The target was the N6 adenine-specific DNA methyltransferase N-terminal domain-containing protein from Streptococcus thermophilus.

Target sequence: MWALLNQTRGQIGLTAYKDYIFGLLFYKYLSEKATQWLGEVLRGDTWENVYGQDPVRALDYMKQKLGYAIQPKEFFKDWEAAIHEERFNIPMISDSFGHFNQQIVFEAKDDFEGIFDGMRFDSSDLGSNAQARASVMISMIELLSAP

Starting minibinder: SRRSFRKLVRYYFKKLMDSENPDDMIDIYDDFEEAASDADDDEDAEDFKELLAALKIIIRLMLELKRERQ

Predicted complex (target, then binder):
Amino acid sequence: MWALLNQTRGQIGLTAYKDYIFGLLFYKYLSEKATQWLGEVLRGDTWENVYGQDPVRALDYMKQKLGYAIQPKEFFKDWEAAIHEERFNIPMISDSFGHFNQQIVFEAKDDFEGIFDGMRFDSSDLGSNAQARASVMISMIELLSAP
Amino acid sequence: SRRSFRKLVRYYFKKLMDSENPDDMIDIYDDFEEAASDADDDEDAEDFKELLAALKIIIRLMLELKRERQ
């Protein structure tokens, strides 16, 4: 963990680093809680199948139960898999947060308001080009995945 | 309940995100740990311990980075 954190320190300021690393940790937590809840309610079916049959109803049900919803293939573990398979890119994560922000119920908005605002995936603070930005994000995701 | 605990987690993450100083983040972490220990939510106990451990490590690493830049 410390070695990976050191690797990214020269590429990003401390304040910006905080915004990304805490936001990613929080999203990881929300992903895990959603996965746990899905395991309890789907009884052998998959989220991909349920969502594919009726996306609006599937998302509404998750929002009613959790206060937020995460689409298939947009969980923190999906990013880890993409990194392992060498296919991770910035749109994977920026699109995930865009969709996530659309799925927050009104009653939960105060709980989520502003938490992810500092996570700018097109920011030069993160890197000068898409490949550099992806490299920094991969390092942070790998840091959070370590035991 | 799960809903009250999730609000507690969200509240303290917002406080951490609003903080600009890693020294203040330690105080926020201590408040979070204390508030969470008062919550009766046995279903999330293991996941909560993992979340707190990750937070503590990250905050300590940010303190180390701050000191090295000074």
């Amino acid at each position: 963990m410390w070695a990976l954190l050191n690797q990214t320190r020269g590429q990003i300021g401390l304040t910006a680093y905080k915004d990304y690393i805490f936001g990613l940790l929080f999203y990881k937590y929300l992903s895990e809680k959603a996965t746990q809840w899905l395991g309890e309610v789907l009884r052998g079916d998959t989220w991909e199948n349920v969502y594919g049959q009726d996306p609006v109803r599937a998302l509404d049900y998750m929002k009613q139960k959790l206060g937020y919803a995460i689409q298939p293939k947009e969980f923190f573990k999906d990013w880890e898999a993409a990194i392992h398979e060498e296919r991770f890119n910035i749109p994977m994560i920026s699109d995930s947060f865009g969709h996530f922000n659309q799925q927050i119920v009104f009653e939960a908005k105060d709980d989520f308001e502003g938490i992810f605002d500092g996570m700018r995936f097109d920011s030069s603070d993160l890197g000068s080009n898409a490949q550099a930005r992806a490299s920094v994000m991969i390092s942070m995701i790998e840091l959070l995945s370590a035991p | 309940s799960r809903r009250s605990f999730r609000k507690l987690v969200r509240y303290y993450f917002k406080k951490l995100m609003d903080s600009e100083n890693p020294d203040d983040m330690i105080d926020i972490y201590d408040d979070f740990e204390e508030a969470a220990s008062d919550a009766d939510d046995d279903e999330d106990a293991e996941d909560f311990k993992e979340l707190l451990a990750a937070l503590k490590i990250i905050i300590r690493l940010m303190l180390e980075l701050k000191r090295e830049r000074q």

All structures and binding outcomes described here came from computed predictions, and none was measured.

## Step 1: L65V

L65V, in the binder's third helix, was predicted to boost binding and gave the new working design. Leucine had rested against target R9 and L14, while the shorter valine kept only R9. Elsewhere, binder R6 replaced R10 in hydrogen bonding to the backbone of target L66, and binder F13 reached target F22. The benefit may have come from this resettling of the first helix.

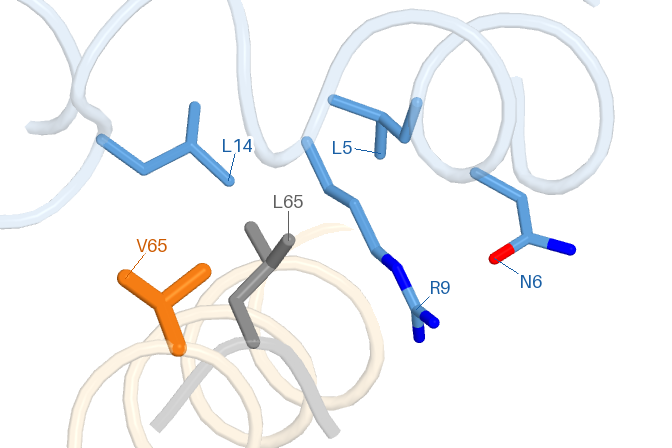
L65V near target L5, R9 and L14, with the old side chain in gray, the new one in orange and target residues in blue. Each close-up shows one of several predicted models, with close polar atoms joined by dashes; the text follows the consensus of the predictions, so the two can differ.

## Step 2: R6K, L16M and E64Y

With R6K and L16M in the first helix and E64Y in the third, predicted binding was greatly reduced, and the set was discarded. Binder R6 had bonded to the backbone of target L66, L16 had leaned on target F22, and E64 had formed a salt bridge with target R9. The variant could not be placed reliably on the target, and no single change could be blamed.

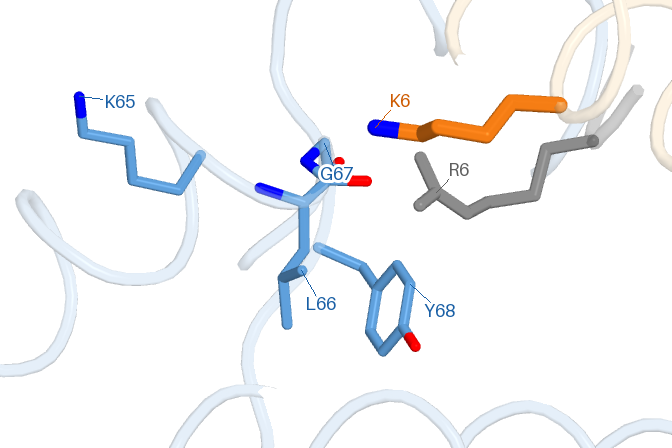
R6K near target K65, L66 and Y68.

## Step 3: R6A, E20L and L51V

R6A, the loop change E20L and the third-helix change L51V were together computed to be strongly unfavorable and were dropped. Alanine could not make arginine's hydrogen bond to target L66. Binder position 20 lost a marginal touch with target K18, while V51 still met target L25 and Y29. Losing the arginine was a plausible cause, though it was not tested alone.

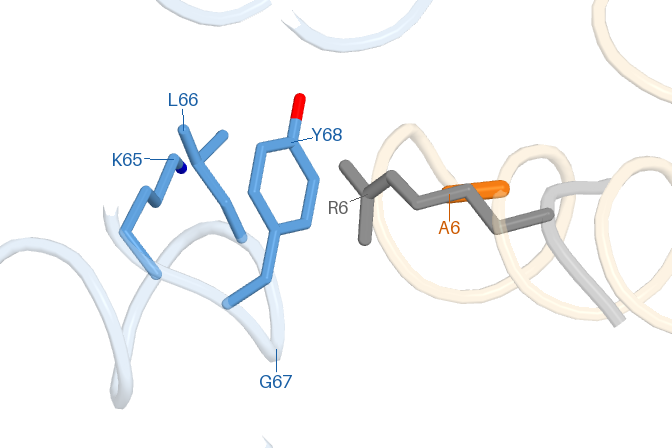
R6A near target L66, G67 and Y68.

## Step 4: R2N, M17W and L61A

R2N and M17W in the first helix, with L61A in the third, were predicted to diminish binding sharply and were not kept. Binder R2 had paired with target E40, M17 had nestled against target F22 and I115, and L61 had covered target W2 and L5. No dependable binding arrangement emerged. Lost charge, crowding by tryptophan or a gap left by alanine could each have contributed.

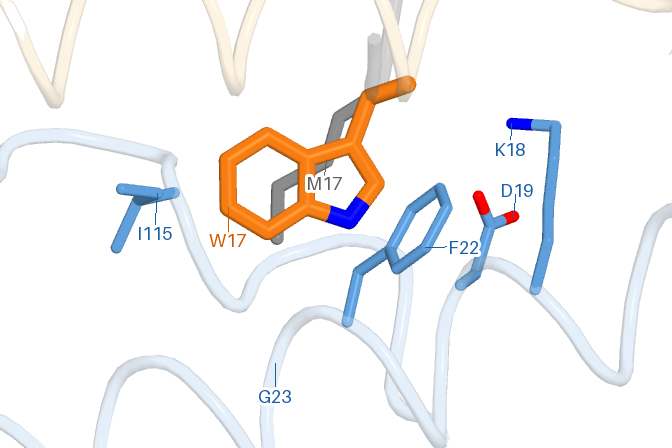
M17W near target K18, F22 and I115.

## Step 5: M25T

M25T, in the second helix, was predicted to be very harmful, so methionine stayed. It had lain against target K18, and with threonine the complex could no longer be modelled with confidence. Threonine is shorter, more polar and less suited to helices, so it may have lost that reach or disturbed the binder's own packing.

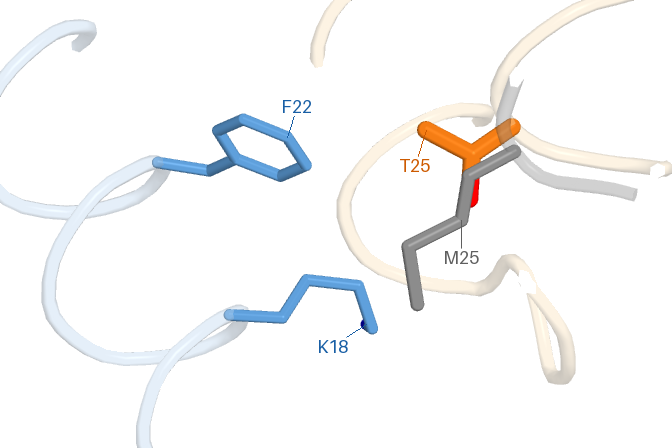
M25T near target K18 and F22.

## Step 6: E64K

Predicted binding was much reduced by E64K in the third helix, and the change was rejected. Glutamate had formed a salt bridge with target R9, whereas lysine lay against target W2. Putting a positive charge near an arginine probably exchanged attraction for repulsion, with the new contact offering too little in return.

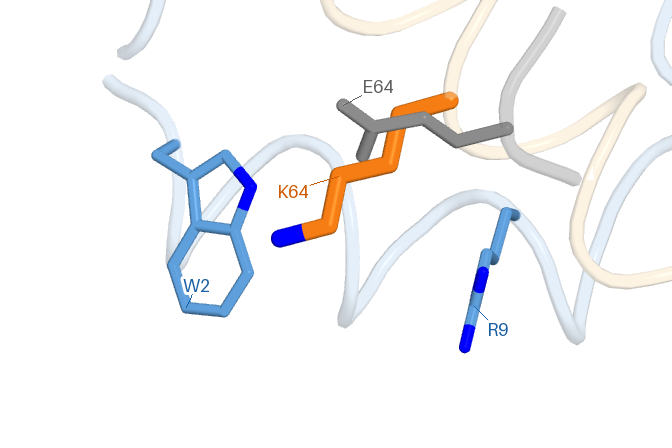
E64K near target W2 and R9.

## Step 7: M17Q

M17Q, in the first helix, was predicted to boost binding greatly and joined L65V in the working design. Methionine had rested against target F22 and I115, with its backbone hydrogen bonded to target K18. Glutamine kept the F22 contact, lay along target D19 and hydrogen bonded to the backbones of D19 and I115.

Glutamine has roughly methionine's reach but ends in an amide, which apparently suited the backbone groups available here. Further along the helix, binder R3 gained contact with target A108, and binder R6 with target F26 and L30.

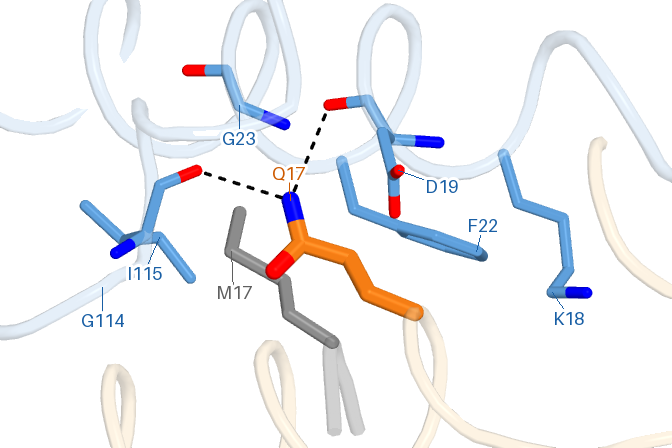
M17Q near target D19, F22 and I115.

## Step 8: R10A

R10A, in the first helix, was computed to be unfavorable and was set aside. Arginine had stretched across target F26, D111, F112 and E113, hydrogen bonding to the backbone of E113. Alanine retained only F26. This patch, both aromatic and acidic, seemed to suit a long side chain with a nonpolar stem and a positive tip.

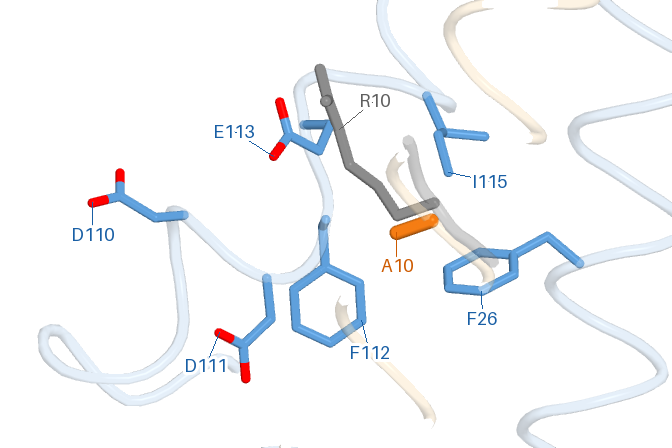
R10A near target F26, D111, F112 and E113.

## Step 9: Q17T

Q17T was predicted to diminish binding severely, and glutamine was retained. Threonine touched target F22 and I115 and bonded to target K18 and the backbone of G114, but glutamine's hydrogen bonds to D19 and I115 disappeared. The binder also moved, and its R3 lost hold of target E107, A108 and D111. Polarity alone seemed insufficient here without glutamine's length and amide.

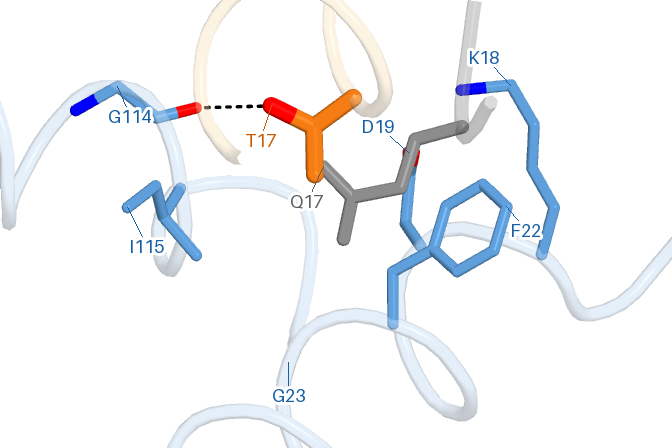
Q17T near target D19, F22, G114 and I115.

## Step 10: R2D

Predicted binding was essentially unchanged by R2D, at the start of the first helix, and the working design stayed as it was. Arginine had by now come to rest against target L66, while aspartate found no lasting partner. Tolerance of a charge reversal suggested that this arginine contributed little.

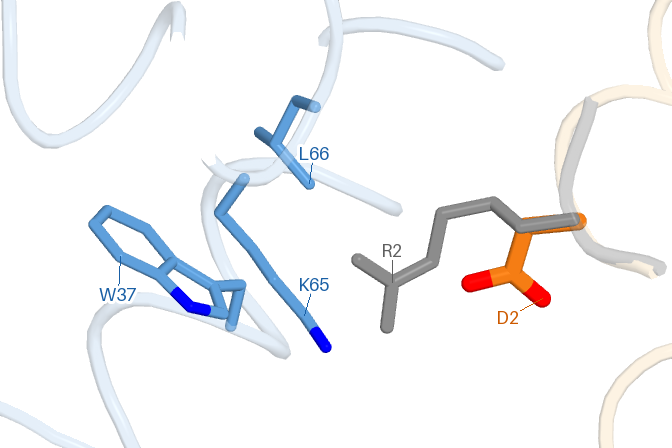
R2D near target K65 and L66.

## Step 11: F13L

F13L, in the first helix, was predicted to be harmless but was not adopted. Phenylalanine had covered target L25 and F26, and leucine held only F26. Binder R6 and V9 gained contact with target Y29, perhaps offsetting losses here and elsewhere. An aromatic ring appeared dispensable when another sizeable hydrophobic group replaced it.

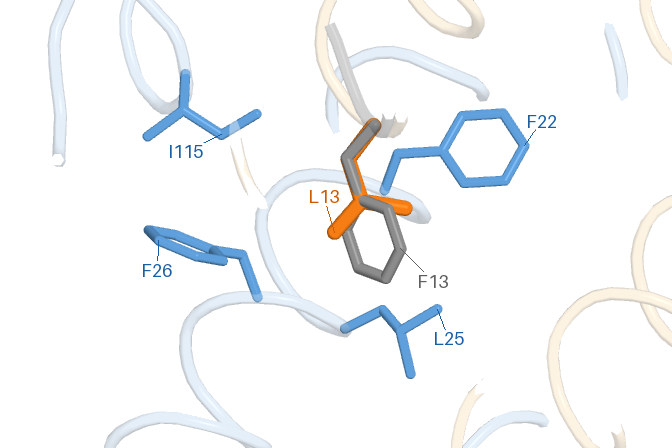
F13L near target L25 and F26.

## Step 12: A54K

A54K, in the third helix, left predicted binding about the same and was not carried forward. Lysine kept alanine's contact with target L25 and added hydrogen bonds to the backbones of target L144 and A146, while binder M25 lost target K18. The new bonds brought no net gain, possibly because restraining a flexible, well-hydrated lysine has a cost.

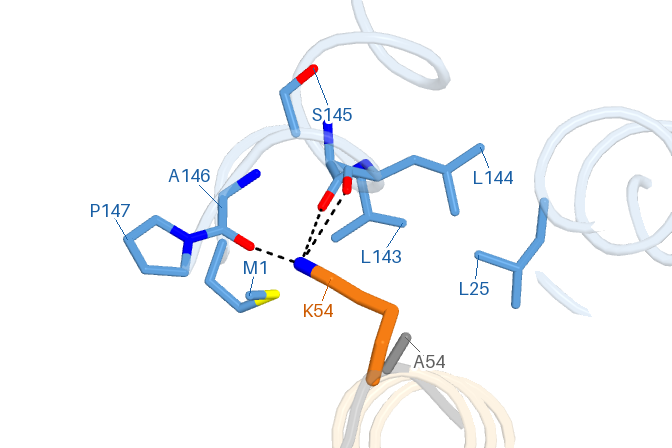
A54K near target L25, L144 and A146.

## Step 13: L51V

On its own, L51V was predicted to be harmful, so leucine remained. It had fitted against target L25 and Y29, whereas valine only grazed Y29. The shorter side chain probably filled this hydrophobic patch less well. It may also have contributed in step 3, although valine had kept those contacts in that earlier design.

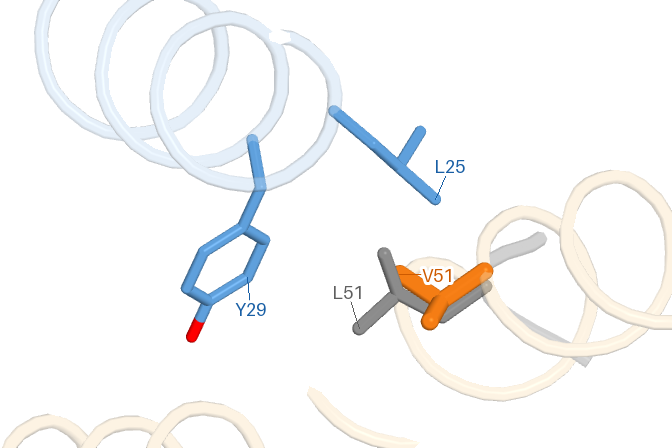
L51V near target L25 and Y29.

## Step 14: R2E, F5L and D47Y

R2E and F5L in the first helix, combined with D47Y in the third, were computed to be unfavorable and were discarded. Binder E2 formed a salt bridge with target K33, but leucine at binder position 5 only brushed target Y29, where phenylalanine had sat firmly. Binder Y47 kept contact with Y29 and hydrogen bonded to target E32, giving up aspartate's salt bridge to K33. Either loss might have outweighed the gains.

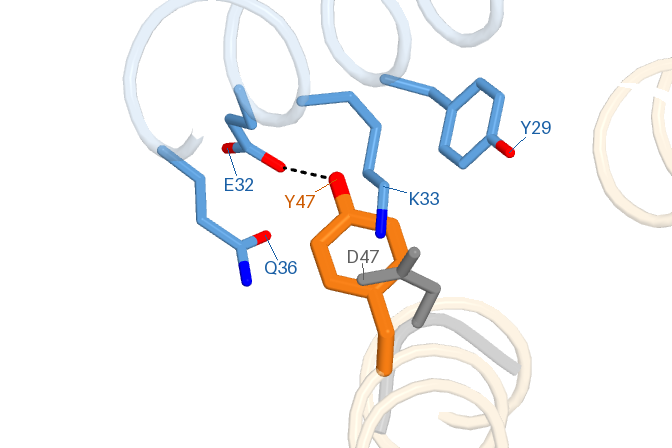
D47Y near target Y29, E32 and K33.

## Step 15: R2D, D44N and L55A

With R2D, the loop change D44N and the third-helix change L55A, predicted binding was improved, and all three entered the working design. This time binder D2 formed a salt bridge with target K33, while binder E43 lost its own. Binder N44 came lightly against target Y29 and K33, and A55 kept only a trace of leucine's contact with target F22 and L25.

Binder R6, R10 and F13 also reached target Y29, I115 and F22, respectively. The smaller residue at 55 may have let the first helix settle closer, but the credit belonged to the combination, since R2D alone had been neutral and the others were not isolated.

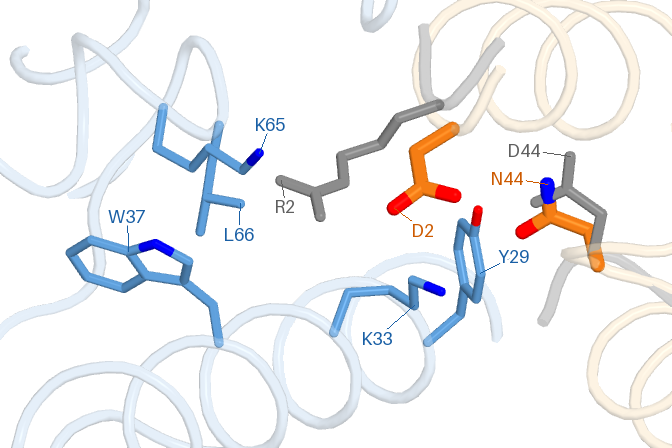
R2D and D44N near target Y29, K33 and L66.

## Step 16: A54K

In the updated working design, A54K was predicted to diminish binding greatly and was rejected. Lysine lost alanine's contact with target L25, instead lying against target L143 and bonding to the backbones of L143 and A146. Binder R6 lost target Y29, and binder R10 lost target F112. The change had been neutral in step 12, so the intervening changes, perhaps the neighboring L55A, seemed to have left the interface less tolerant of lysine.

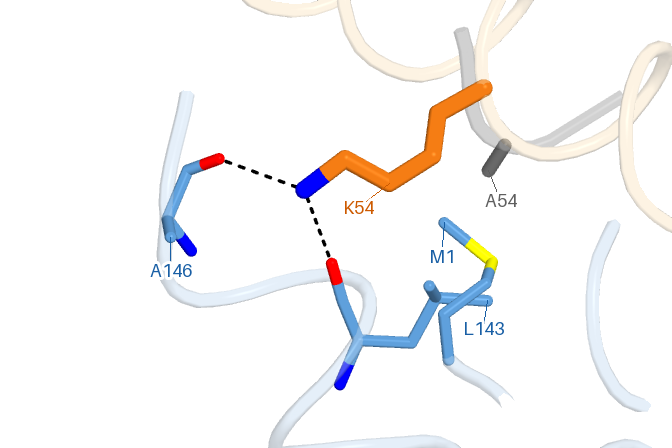
A54K near target M1, L143 and A146, with the old binder laid onto the new pose.

## What the predictions favored

The best design came from step 15 and carried R2D, M17Q, D44N, L55A and L65V. Its predicted binding was greatly improved over the start, and its interface was modelled with confidence.

Final sequence: SDRSFRKLVRYYFKKLQDSENPDDMIDIYDDFEEAASDADDDENAEDFKELLAAAKIIIRLMLEVKRERQ

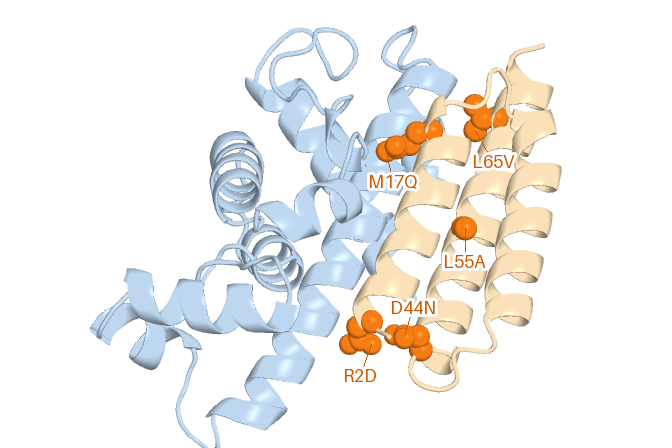
The whole final complex, with the target in pale blue, the binder in pale orange and side chains differing from the start as orange spheres.

The predictions favored hydrophobic cover for target F22, L25, F26 and Y29, supplied by binder F5, V9, F13, L16, M25, L51 and I58. Position 13 tolerated leucine, but shortening 51 to valine or 25 to threonine was computed to be unfavorable. Small side chains suited 54 and 65, and alanine was accommodated at 55.

Around that patch, the models favored long polar side chains able to reach the target's backbone. Glutamine at binder position 17, bonding to target D19 and I115, gave the clearest gain. Arginine at 10 mattered near target D111 to E113, and arginine at 6 probably helped as well. Acidic residues at binder positions 2 and 47 complemented target K33, although position 2 alone had little effect.

The predictions argued against threonine at binder position 17, alanine at 10, lysine in place of glutamate at 64, and lysine at 54 once the final changes were present.